Researcher: The target is the tRNA methyltransferase TrmJ from Alphaproteobacteria: MEQKLEAKNKHPCFILVRPQMGENIGAAARAMWNFGIERMRVVSPRDGWPNQKAVAMASGAGRLLDEALIFPTFEEAIADQNFVFATTARPRDLIKPIYSPKEANRLAVSKISKGQNVGFVFGPERSGLENSDIVKANAIISVPVNEHFPSLNLAQCVLVLAYEWMLNLNNSDIDSPTSDQSNVVSNMQVEKLCNYFEENLEEVGFFYPEDKAESMKTNFRNMWSRMPLTNSDVQIFYGMLRQLLRANKKS

The starting minibinder is: SKEKREFASKILTQFFMPVKLKVLNEPKGKKRYRFIVEDILEFAKHLGNKELQEQAKELLKKI

In silico complex, binder last:
Amino acid sequence: MEQKLEAKNKHPCFILVRPQMGENIGAAARAMWNFGIERMRVVSPRDGWPNQKAVAMASGAGRLLDEALIFPTFEEAIADQNFVFATTARPRDLIKPIYSPKEANRLAVSKISKGQNVGFVFGPERSGLENSDIVKANAIISVPVNEHFPSLNLAQCVLVLAYEWMLNLNNSDIDSPTSDQSNVVSNMQVEKLCNYFEENLEEVGFFYPEDKAESMKTNFRNMWSRMPLTNSDVQIFYGMLRQLLRANKKS
Amino acid sequence: SKEKREFASKILTQFFMPVKLKVLNEPKGKKRYRFIVEDILEFAKHLGNKELQEQAKELLKKI
């Protein structure tokens, strides 16, 4: 556990959210290994873990399943990530930066070369990611498909992203620049900051009327996840709100 | 209540100020802040805060 947390990130982490079929998980592991991606995370797999169908389908990639990290929630699975892409084949109501697989992997190579943790997130086979998942991502990867047959199997989607990673890595002849880790923000830090603002806004009745409150909270969280924050920014936001709250208590 | 609405406006203003500074100090990529400033404008409209609405609109012109 500790040694895995200390290993240098040289590729993205692939995160499967509520995957349903063990066969698809195993095929995804094969696709990842084919293109040199070794870190899989799984959130709330339908059939539990370990999964014998996944192991059987993984063939020579079984080690990825043995080393996969399992999480009960999406929040926990992305807590240590600095940037997370949500994959989708369909337009969404939430406004986020949208990248092609090529563009997303180009950005991922750049961020990883600077010592950042990058995650690529894939949803359940039938339903895809929910808006509650997408809200927590920093950006969307839109996989171009035939609009008359837009659904991709989970492992096929994984394969597309893994291939693009390898292609962009091979086209990158970049030594890592010296990274400035002191200013890199994690998703856990953003989540805590967002909760701090949301709780105080809710107490003063900002999220009204009641039939719109949940959509407003969703939009509020989506705003935070899009924001390009540094550690310095986080401290500024905390300090300013804390100071305002102290002043209000004097009233 | 009026007091709660006024305090919500102060919270939103405290949120807007660091965002404004980041936009004004960003030499490249101001477009990535556009959605955030647009969201702030909508929240300001929700609260009826005309001063903040005007400030957000002015900042959008610079993006």
């Amino acid at each position: 556990m500790e040694q895995k947390l200390e290993a240098k990130n040289k590729h993205p982490c692939f995160i499967l959210v509520r995957p349903q079929m063990g066969e698809n998980i195993g095929a995804a592991a094969r696709a990842m290994w084919n293109f040199g991606i070794e870190r899989m995370r799984v959130v709330s797999p339908r059939d539990g873990w370990p999964n014998q169908k996944a192991v059987a389908m993984a063939s020579g990639a079984g080690r990825l399943l043995d080393e996969a990290l399992i999480f009960p929630t999406f929040e926990e699975a992305i807590a240590d990530q600095n940037f997370v892409f949500a994959t989708t084949a369909r337009p969404r109501d939430l406004i986020k930066p949208i990248y092609s697989p090529k563009e997303a992997n180009r950005l991922a190579v750049s961020k990883i070369s600077k010592g950042q943790n990058v995650g690529f997130v894939f949803g359940p086979e039938r339903s895809g990611l929910e808006n509650s998942d997408i809200v927590k991502a920093n950006a969307i990867i839109s996989v171009p498909v035939n609009e008359h047959f837009p659904s991709l199997n989970l492992a096929q989607c994984v394969l597309v992203l893994a291939y693009e990673w390898m292609l962009n890595l091979n086209n990158s002849d970049i030594d890592s620049p010296t990274s400035d880790q002191s200013n890199v923000v994690s998703n856990m830090q953003v989540e805590k900051l967002c909760n701090y603002f949301e709780e105080n806004l809710e107490e003063v009745g900002f999220f009204y009327p009641e039939d719109k409150a949940e959509s407003m909270k969703t939009n509020f969280r989506n705003m935070w996840s899009r924001m390009p924050l540094t550690n310095s920014d986080v401290q500024i936001f905390y300090g300013m709100l804390r100071q305002l709250l102290r002043a209000n208590k004097k009233s | 209540s009026k007091e709660k609405r006024e305090f919500a406006s102060k919270i939103l203003t405290q949120f807007f100020m660091p965002v404004k500074l980041k936009v004004l100090n960003e030499p490249k990529g101001k477009k990535r802040y556009r959605f955030i400033v647009e969201d702030i404008l909508e929240f300001a409209k929700h609260l009826g805060n005309k001063e903040l609405q005007e400030q957000a609109k002015e900042l959008l012109k610079k993006i």

Modeller: All structures here, and all gains, losses and neutral effects, are computed estimates rather than measurements.

Researcher: One binder mutant combines Phe7→Glu, Pro18→Met, Phe35→Glu and His46→Phe. Originally, Phe7 touches target Leu244 and Leu245, Pro18 target Phe237, Phe35 target Ile95, and His46 target Phe206. What happens?

Modeller: Predicted affinity falls sharply, and no reliable pose emerges. Placing a charge against the target's leucines may be costly, but the four effects are entangled.

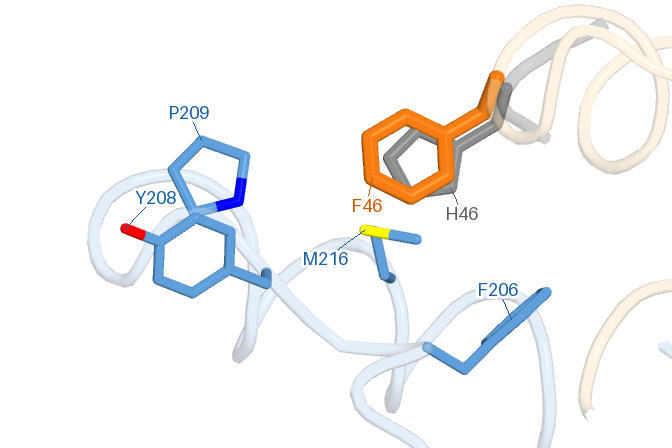
Binder His46→Phe is shown near target Phe206, Tyr208 and Met216, with the old side chain gray, the new orange and target residues blue. Here and below, any dashes link polar atoms that lie close in one sampled model; only those that persist from model to model count as bonds in the text.

Researcher: What about Arg32→Phe? The arginine rests against target Pro228.

Modeller: The predicted effect is negative, leaving the binder's placement uncertain. This spot may prefer a flexible, polar side chain to a rigid ring.

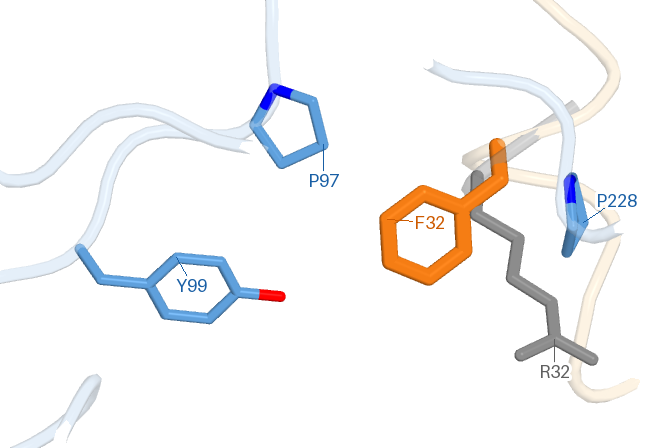
Binder Arg32→Phe is shown with target Pro97, Tyr99 and Pro228.

Researcher: Binder His46 hydrogen-bonds to the backbone of target Phe206 and contacts target Tyr208 and Met216. How does His46→Lys fare?

Modeller: Predicted affinity falls steeply, with no dependable pose. Lysine can donate hydrogen bonds, but probably cannot reproduce the ring's fit.

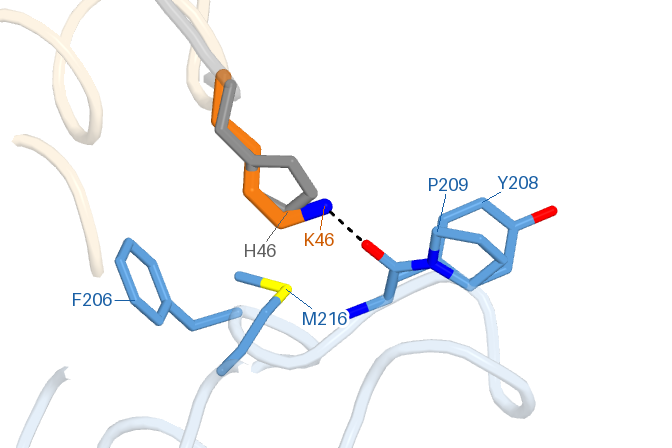
Binder His46→Lys appears beside target Phe206, Tyr208 and Met216.

Researcher: And His46→Phe alone, at those same contacts?

Modeller: Its predicted effect is negative, though milder than lysine's. The pose is again unresolved, but histidine may suit this site by combining a flat ring with hydrogen bonding. Each replacement offers only one.

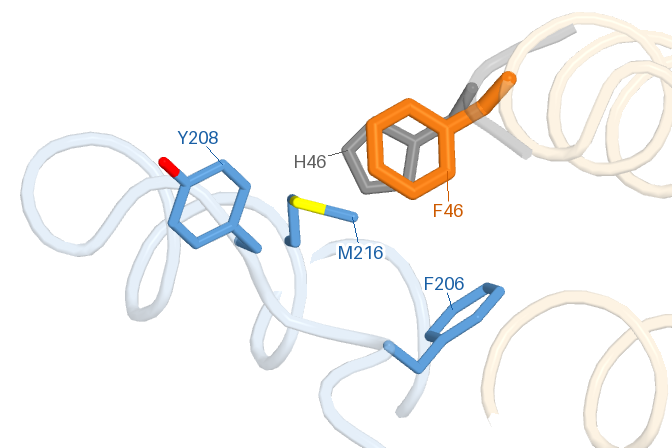
Binder His46→Phe appears beside target Phe206, Tyr208 and Met216.

Researcher: Take Ile11→Ala, Phe35→Tyr, His46→Ser and Leu47→His together. Ile11 sits among target Phe197, Asn200, Leu201, Leu241 and Leu244, Phe35 meets target Ile95 and Arg226, and the other two touch target Phe206.

Modeller: The predicted effect is strongly negative, without a trustworthy pose. Alanine and serine plausibly leave gaps against hydrophobic surfaces, although neither can be singled out.

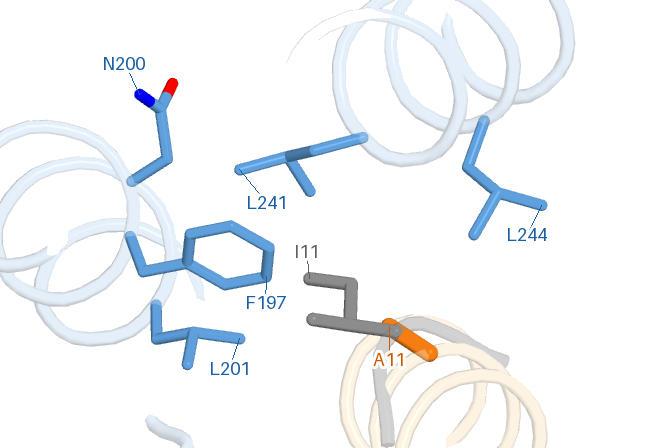
Binder Ile11→Ala is drawn among target Phe197, Leu201, Leu241 and Leu244.

Researcher: What does Ile11→Leu alone do in that pocket?

Modeller: Predicted affinity falls a long way, and the new contacts cannot be assigned. Leucine matches isoleucine in size but branches farther from the backbone, so shape seems to matter.

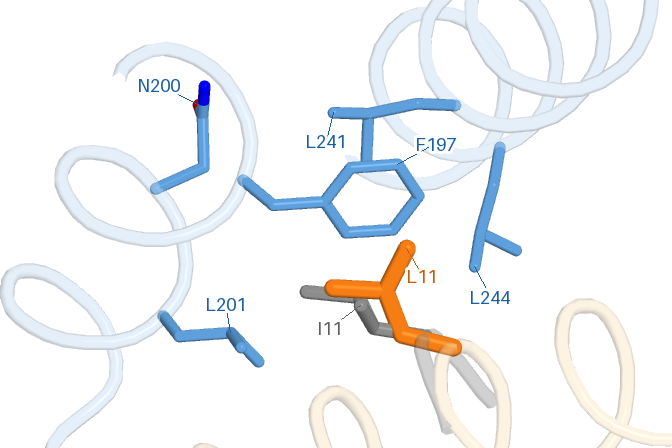
Binder Ile11→Leu is drawn among target Phe197, Leu201, Leu241 and Leu244.

Researcher: Consider Lys10→Ile, Gln14→Trp, Pro18→Leu and Ile36→Leu. Lys10 and Gln14 touch target Leu244, Pro18 meets target Ile236, Phe237 and Met240, and Ile36 meets target Met223 and Met227.

Modeller: Together they have a large negative predicted effect and give no clear pose. The added bulk could crowd the target helix, but the responsible mutation is unknown.

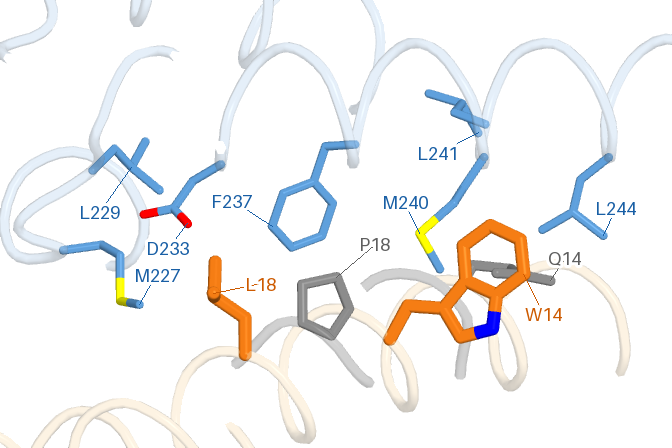
Binder Pro18→Leu and Gln14→Trp are shown near target Phe237, Met240 and Leu244.

Researcher: Binder Phe15 nestles against target Phe197, Met223, Trp224, Met227 and Phe237. What follows from Phe15→Met?

Modeller: Predicted affinity rises sharply, and this mutant replaces the starting design as the running best. Methionine keeps target Phe197, Met223 and Trp224, trading the other two for target Phe220. Its flexible chain probably fits this hydrophobic hollow more comfortably than a ring.

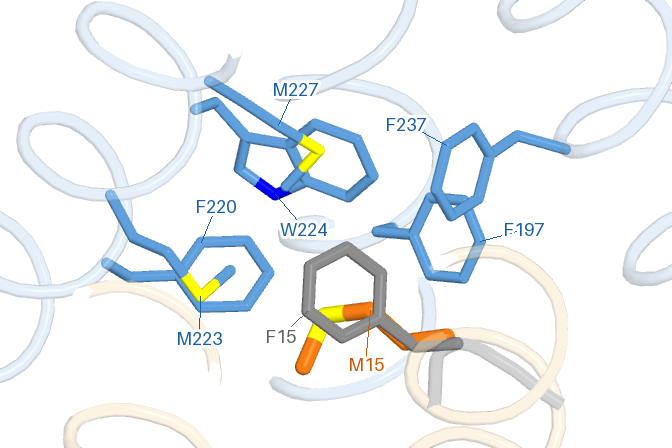
Binder Phe15→Met appears with target Phe197, Phe220, Met223 and Trp224.

Researcher: On that background come Lys4→Val, Gln14→Leu, Lys22→Trp and Ile36→Val. Lys4 touches target Val204, Gln14 target Met240, and Ile36 target Met223, while Lys22 forms a salt bridge with target Asp233.

Modeller: Predicted affinity falls heavily, with no convincing pose. Tryptophan cannot keep the salt bridge, which may be part of the cost.

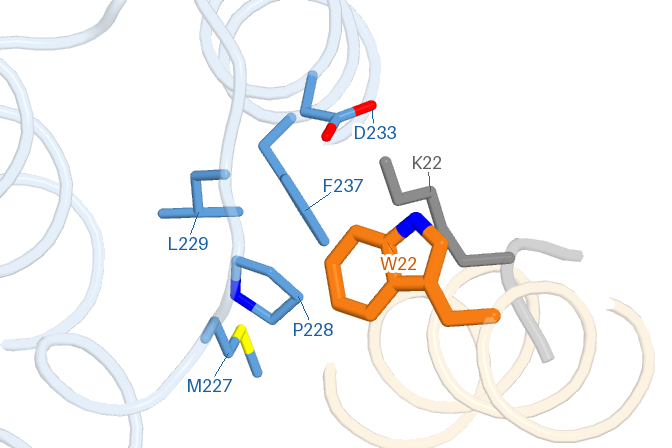
Binder Lys22→Trp is shown near target Pro228, Asp233 and Phe237.

Researcher: What about Tyr33→Phe, where the tyrosine leans on target Pro228?

Modeller: The predicted effect is neutral, so tyrosine stays. Phenylalanine touches target Pro228 and Met227, while binder Val19 loses target Met227 and binder His46 loses a backbone hydrogen bond to target Tyr208. The hydroxyl appears dispensable.

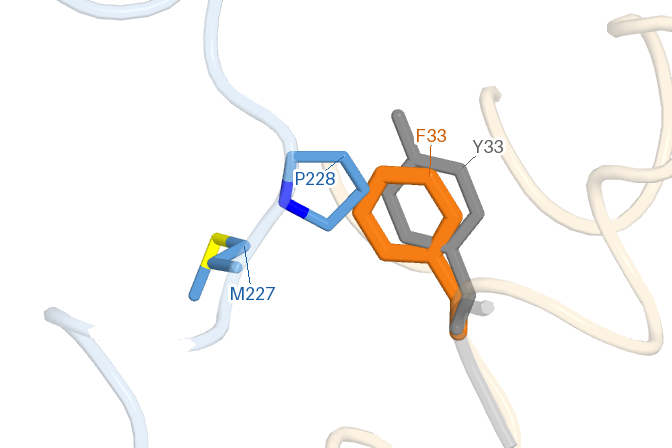
Binder Tyr33→Phe appears beside target Met227 and Pro228.

Researcher: And Lys30→Gly? That lysine, in the binder's second helix, has no persistent target contact.

Modeller: Predicted affinity is essentially unchanged, and the mutation is not kept. Glycine makes no steady contact either, which may explain the indifference, though hydrogen bonding between binder His46 and target Tyr208 rearranges.

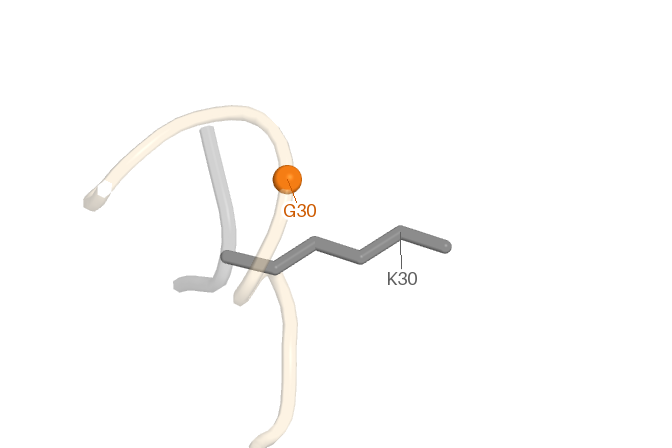
Binder Lys30→Gly is shown with no target residue near enough to draw.

Researcher: Binder Lys10 lies against target Leu244. How does Lys10→Val do?

Modeller: Predicted affinity falls. Valine still touches that leucine, so the contacts do not explain it. Its weaker preference for helices might contribute.

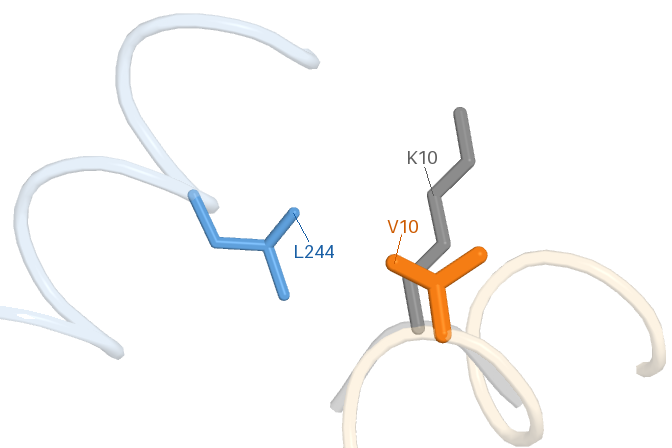
Binder Lys10→Val appears beside target Leu244.

Researcher: What does Ile11→Leu do with binder Met15 present? The isoleucine still occupies the pocket around target Phe197 and Leu241.

Modeller: The predicted effect is again strongly negative. Leucine retains the hydrophobic partners but loses target Asn200, and binder His46 loses its backbone hydrogen bond to target Tyr208. The pocket seems to favor branching next to the backbone.

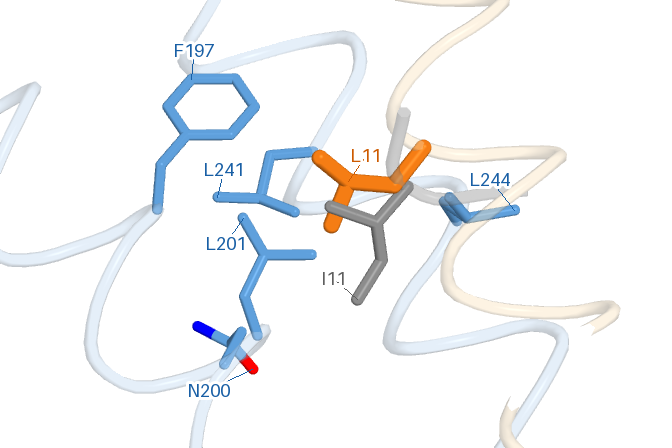
Binder Ile11→Leu is drawn with target Phe197, Asn200, Leu201, Leu241 and Leu244.

Researcher: Binder Phe35 contacts target Ile95 and Arg226, hydrogen-bonding to the latter through its backbone. What about Phe35→Asp?

Modeller: Predicted affinity rises, making this the running best. Aspartate gives up the packing but keeps the hydrogen bond. Elsewhere, binder Leu12 gains target Phe206, and binder His46 loses its backbone bond to target Tyr208. A polar group may suit the arginine's surroundings, though no new salt bridge appears.

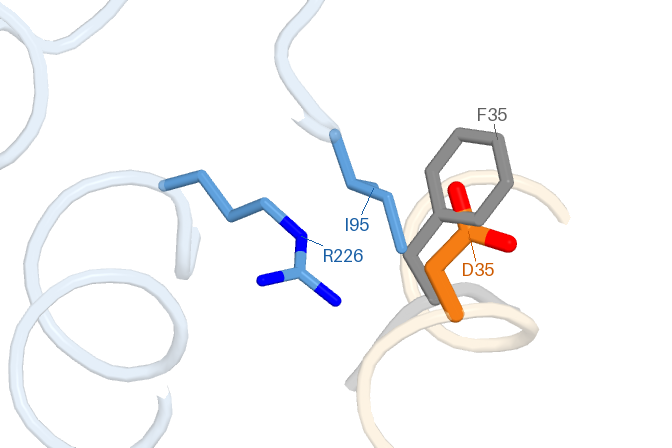
Binder Phe35→Asp is shown with target Ile95 and Arg226.

Researcher: Now take Lys4→Ile, Pro18→Tyr, Val19→Trp and Asp39→Gln. Lys4 touches target Val204, Pro18 and Val19 both meet target Phe237, and Asp39 forms a salt bridge with target Arg226.

Modeller: There is a large fall in predicted affinity, and no settled pose. Adjacent bulky rings and a lost charge pair are both plausible causes.

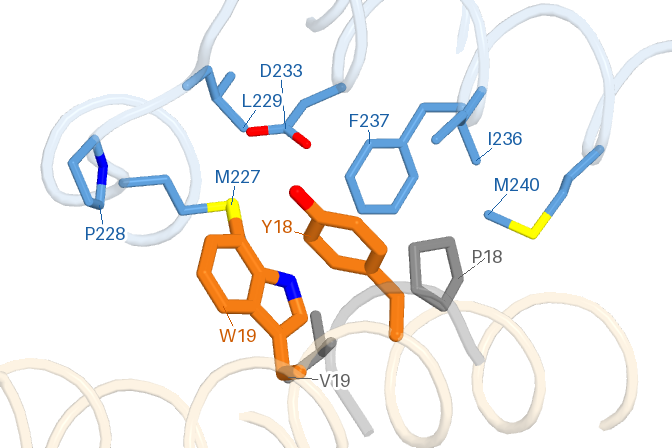
Binder Pro18→Tyr and Val19→Trp appear near target Met227, Ile236, Phe237 and Met240.

Researcher: What of Lys4→Tyr, Arg5→Lys, Ala8→Leu and Lys22→Glu? Lys4 meets target Val204, Arg5 has no steady partner, Ala8 grazes target Leu201, Val204 and Phe206, and Lys22 pairs with target Asp233.

Modeller: The predicted effect is severely negative, and the pose is uncertain. Glutamate may repel target Asp233, and leucine may not fit alanine's space, but neither is tested alone.

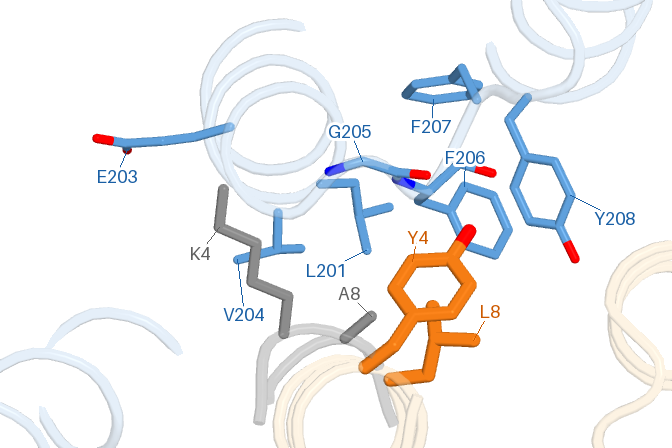
Binder Lys4→Tyr and Ala8→Leu are overlaid on the earlier design's pose near target Leu201, Val204 and Phe206.

Researcher: Consider Ile11→Val, Pro18→Ile, Leu21→Val and Gly29→Asn. Ile11 fills the pocket by target Phe197, and Pro18 meets target Ile236, Phe237 and Met240. The other two lack steady contacts.

Modeller: The predicted effect is positive, and all four enter the running best. Val11 keeps the hydrophobic partners without target Asn200, Ile18 keeps proline's partners, Val21 stays out of contact, and Asn29 reaches target Pro228 from the loop. Valine shares isoleucine's branching, which fits the pocket's apparent preference, but no mutation earns separate credit.

Elsewhere, binder Arg32 gains a hydrogen bond to target Arg226's backbone and binder Phe43 reaches target Met216. Binder Lys10, Leu12 and Met15 lose target Leu244, Phe206 and Phe220, respectively, and binder Glu26 approaches the like-charged target Asp233.

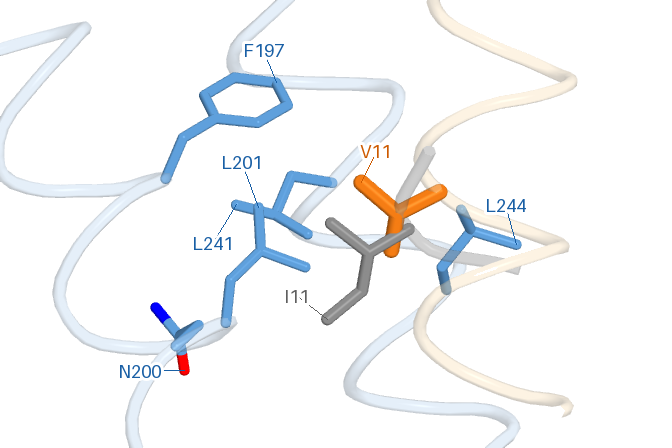
Binder Ile11→Val is drawn among target Phe197, Leu201, Leu241 and Leu244.

Researcher: And Asp35→Tyr? The aspartate has just its backbone hydrogen bond to target Arg226.

Modeller: Predicted affinity holds about level, so aspartate stays. Tyrosine keeps that bond and rests on target Ile95 and Arg226. Binder Tyr33 also bonds to target Pro228's backbone, and binder Ile36 touches target Arg226. The extra contacts bring no clear benefit. Perhaps polarity, which both residues offer and phenylalanine lacks, matters more here.

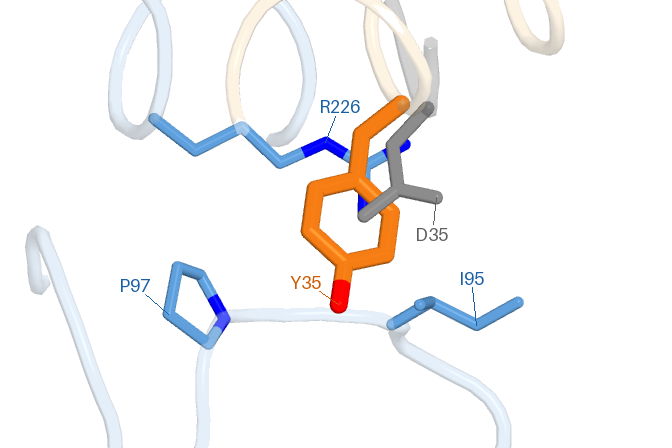
Binder Asp35→Tyr is shown with target Ile95, Pro97 and Arg226.

Researcher: Which design is best overall?

Modeller: The one carrying Ile11→Val, Phe15→Met, Pro18→Ile, Leu21→Val, Gly29→Asn and Phe35→Asp, whose predicted affinity is far above the start: SKEKREFASKVLTQMFMIVKVKVLNEPKNKKRYRDIVEDILEFAKHLGNKELQEQAKELLKKI

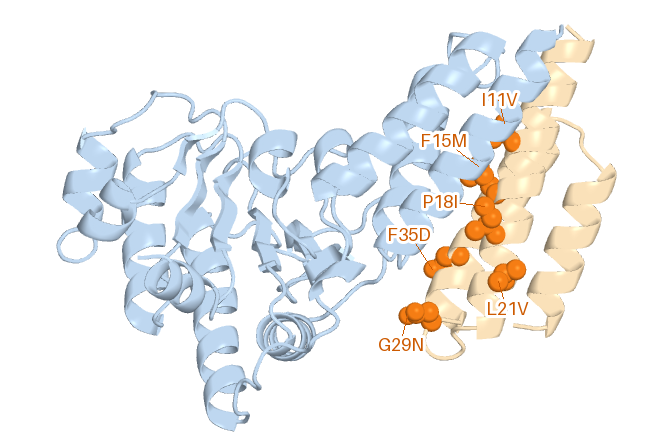
The final complex shows the target in pale blue and the binder in pale orange, with side chains that differ from the start as orange spheres.

Researcher: What does this target want from a binder?

Modeller: The predictions favor carefully shaped hydrophobic side chains on the binder's first helix: valine or isoleucine at 11 and flexible methionine at 15, flanked by Phe7 and Ile18. On the second helix, they favor histidine at 46 beside target Phe206, and aspartate or tyrosine at 35. The best design also keeps binder Ile36, Phe43 and Leu47 against hydrophobic surfaces, plus salt bridges from binder Lys22 to target Asp233 and binder Asp39 to target Arg226.

They disfavor leucine at binder position 11, valine at 10, phenylalanine at 32, and lysine or phenylalanine at 46. Removing the salt bridges or adding large rings at 14, 18 or 19 also looks risky, though that evidence comes only from combined mutations.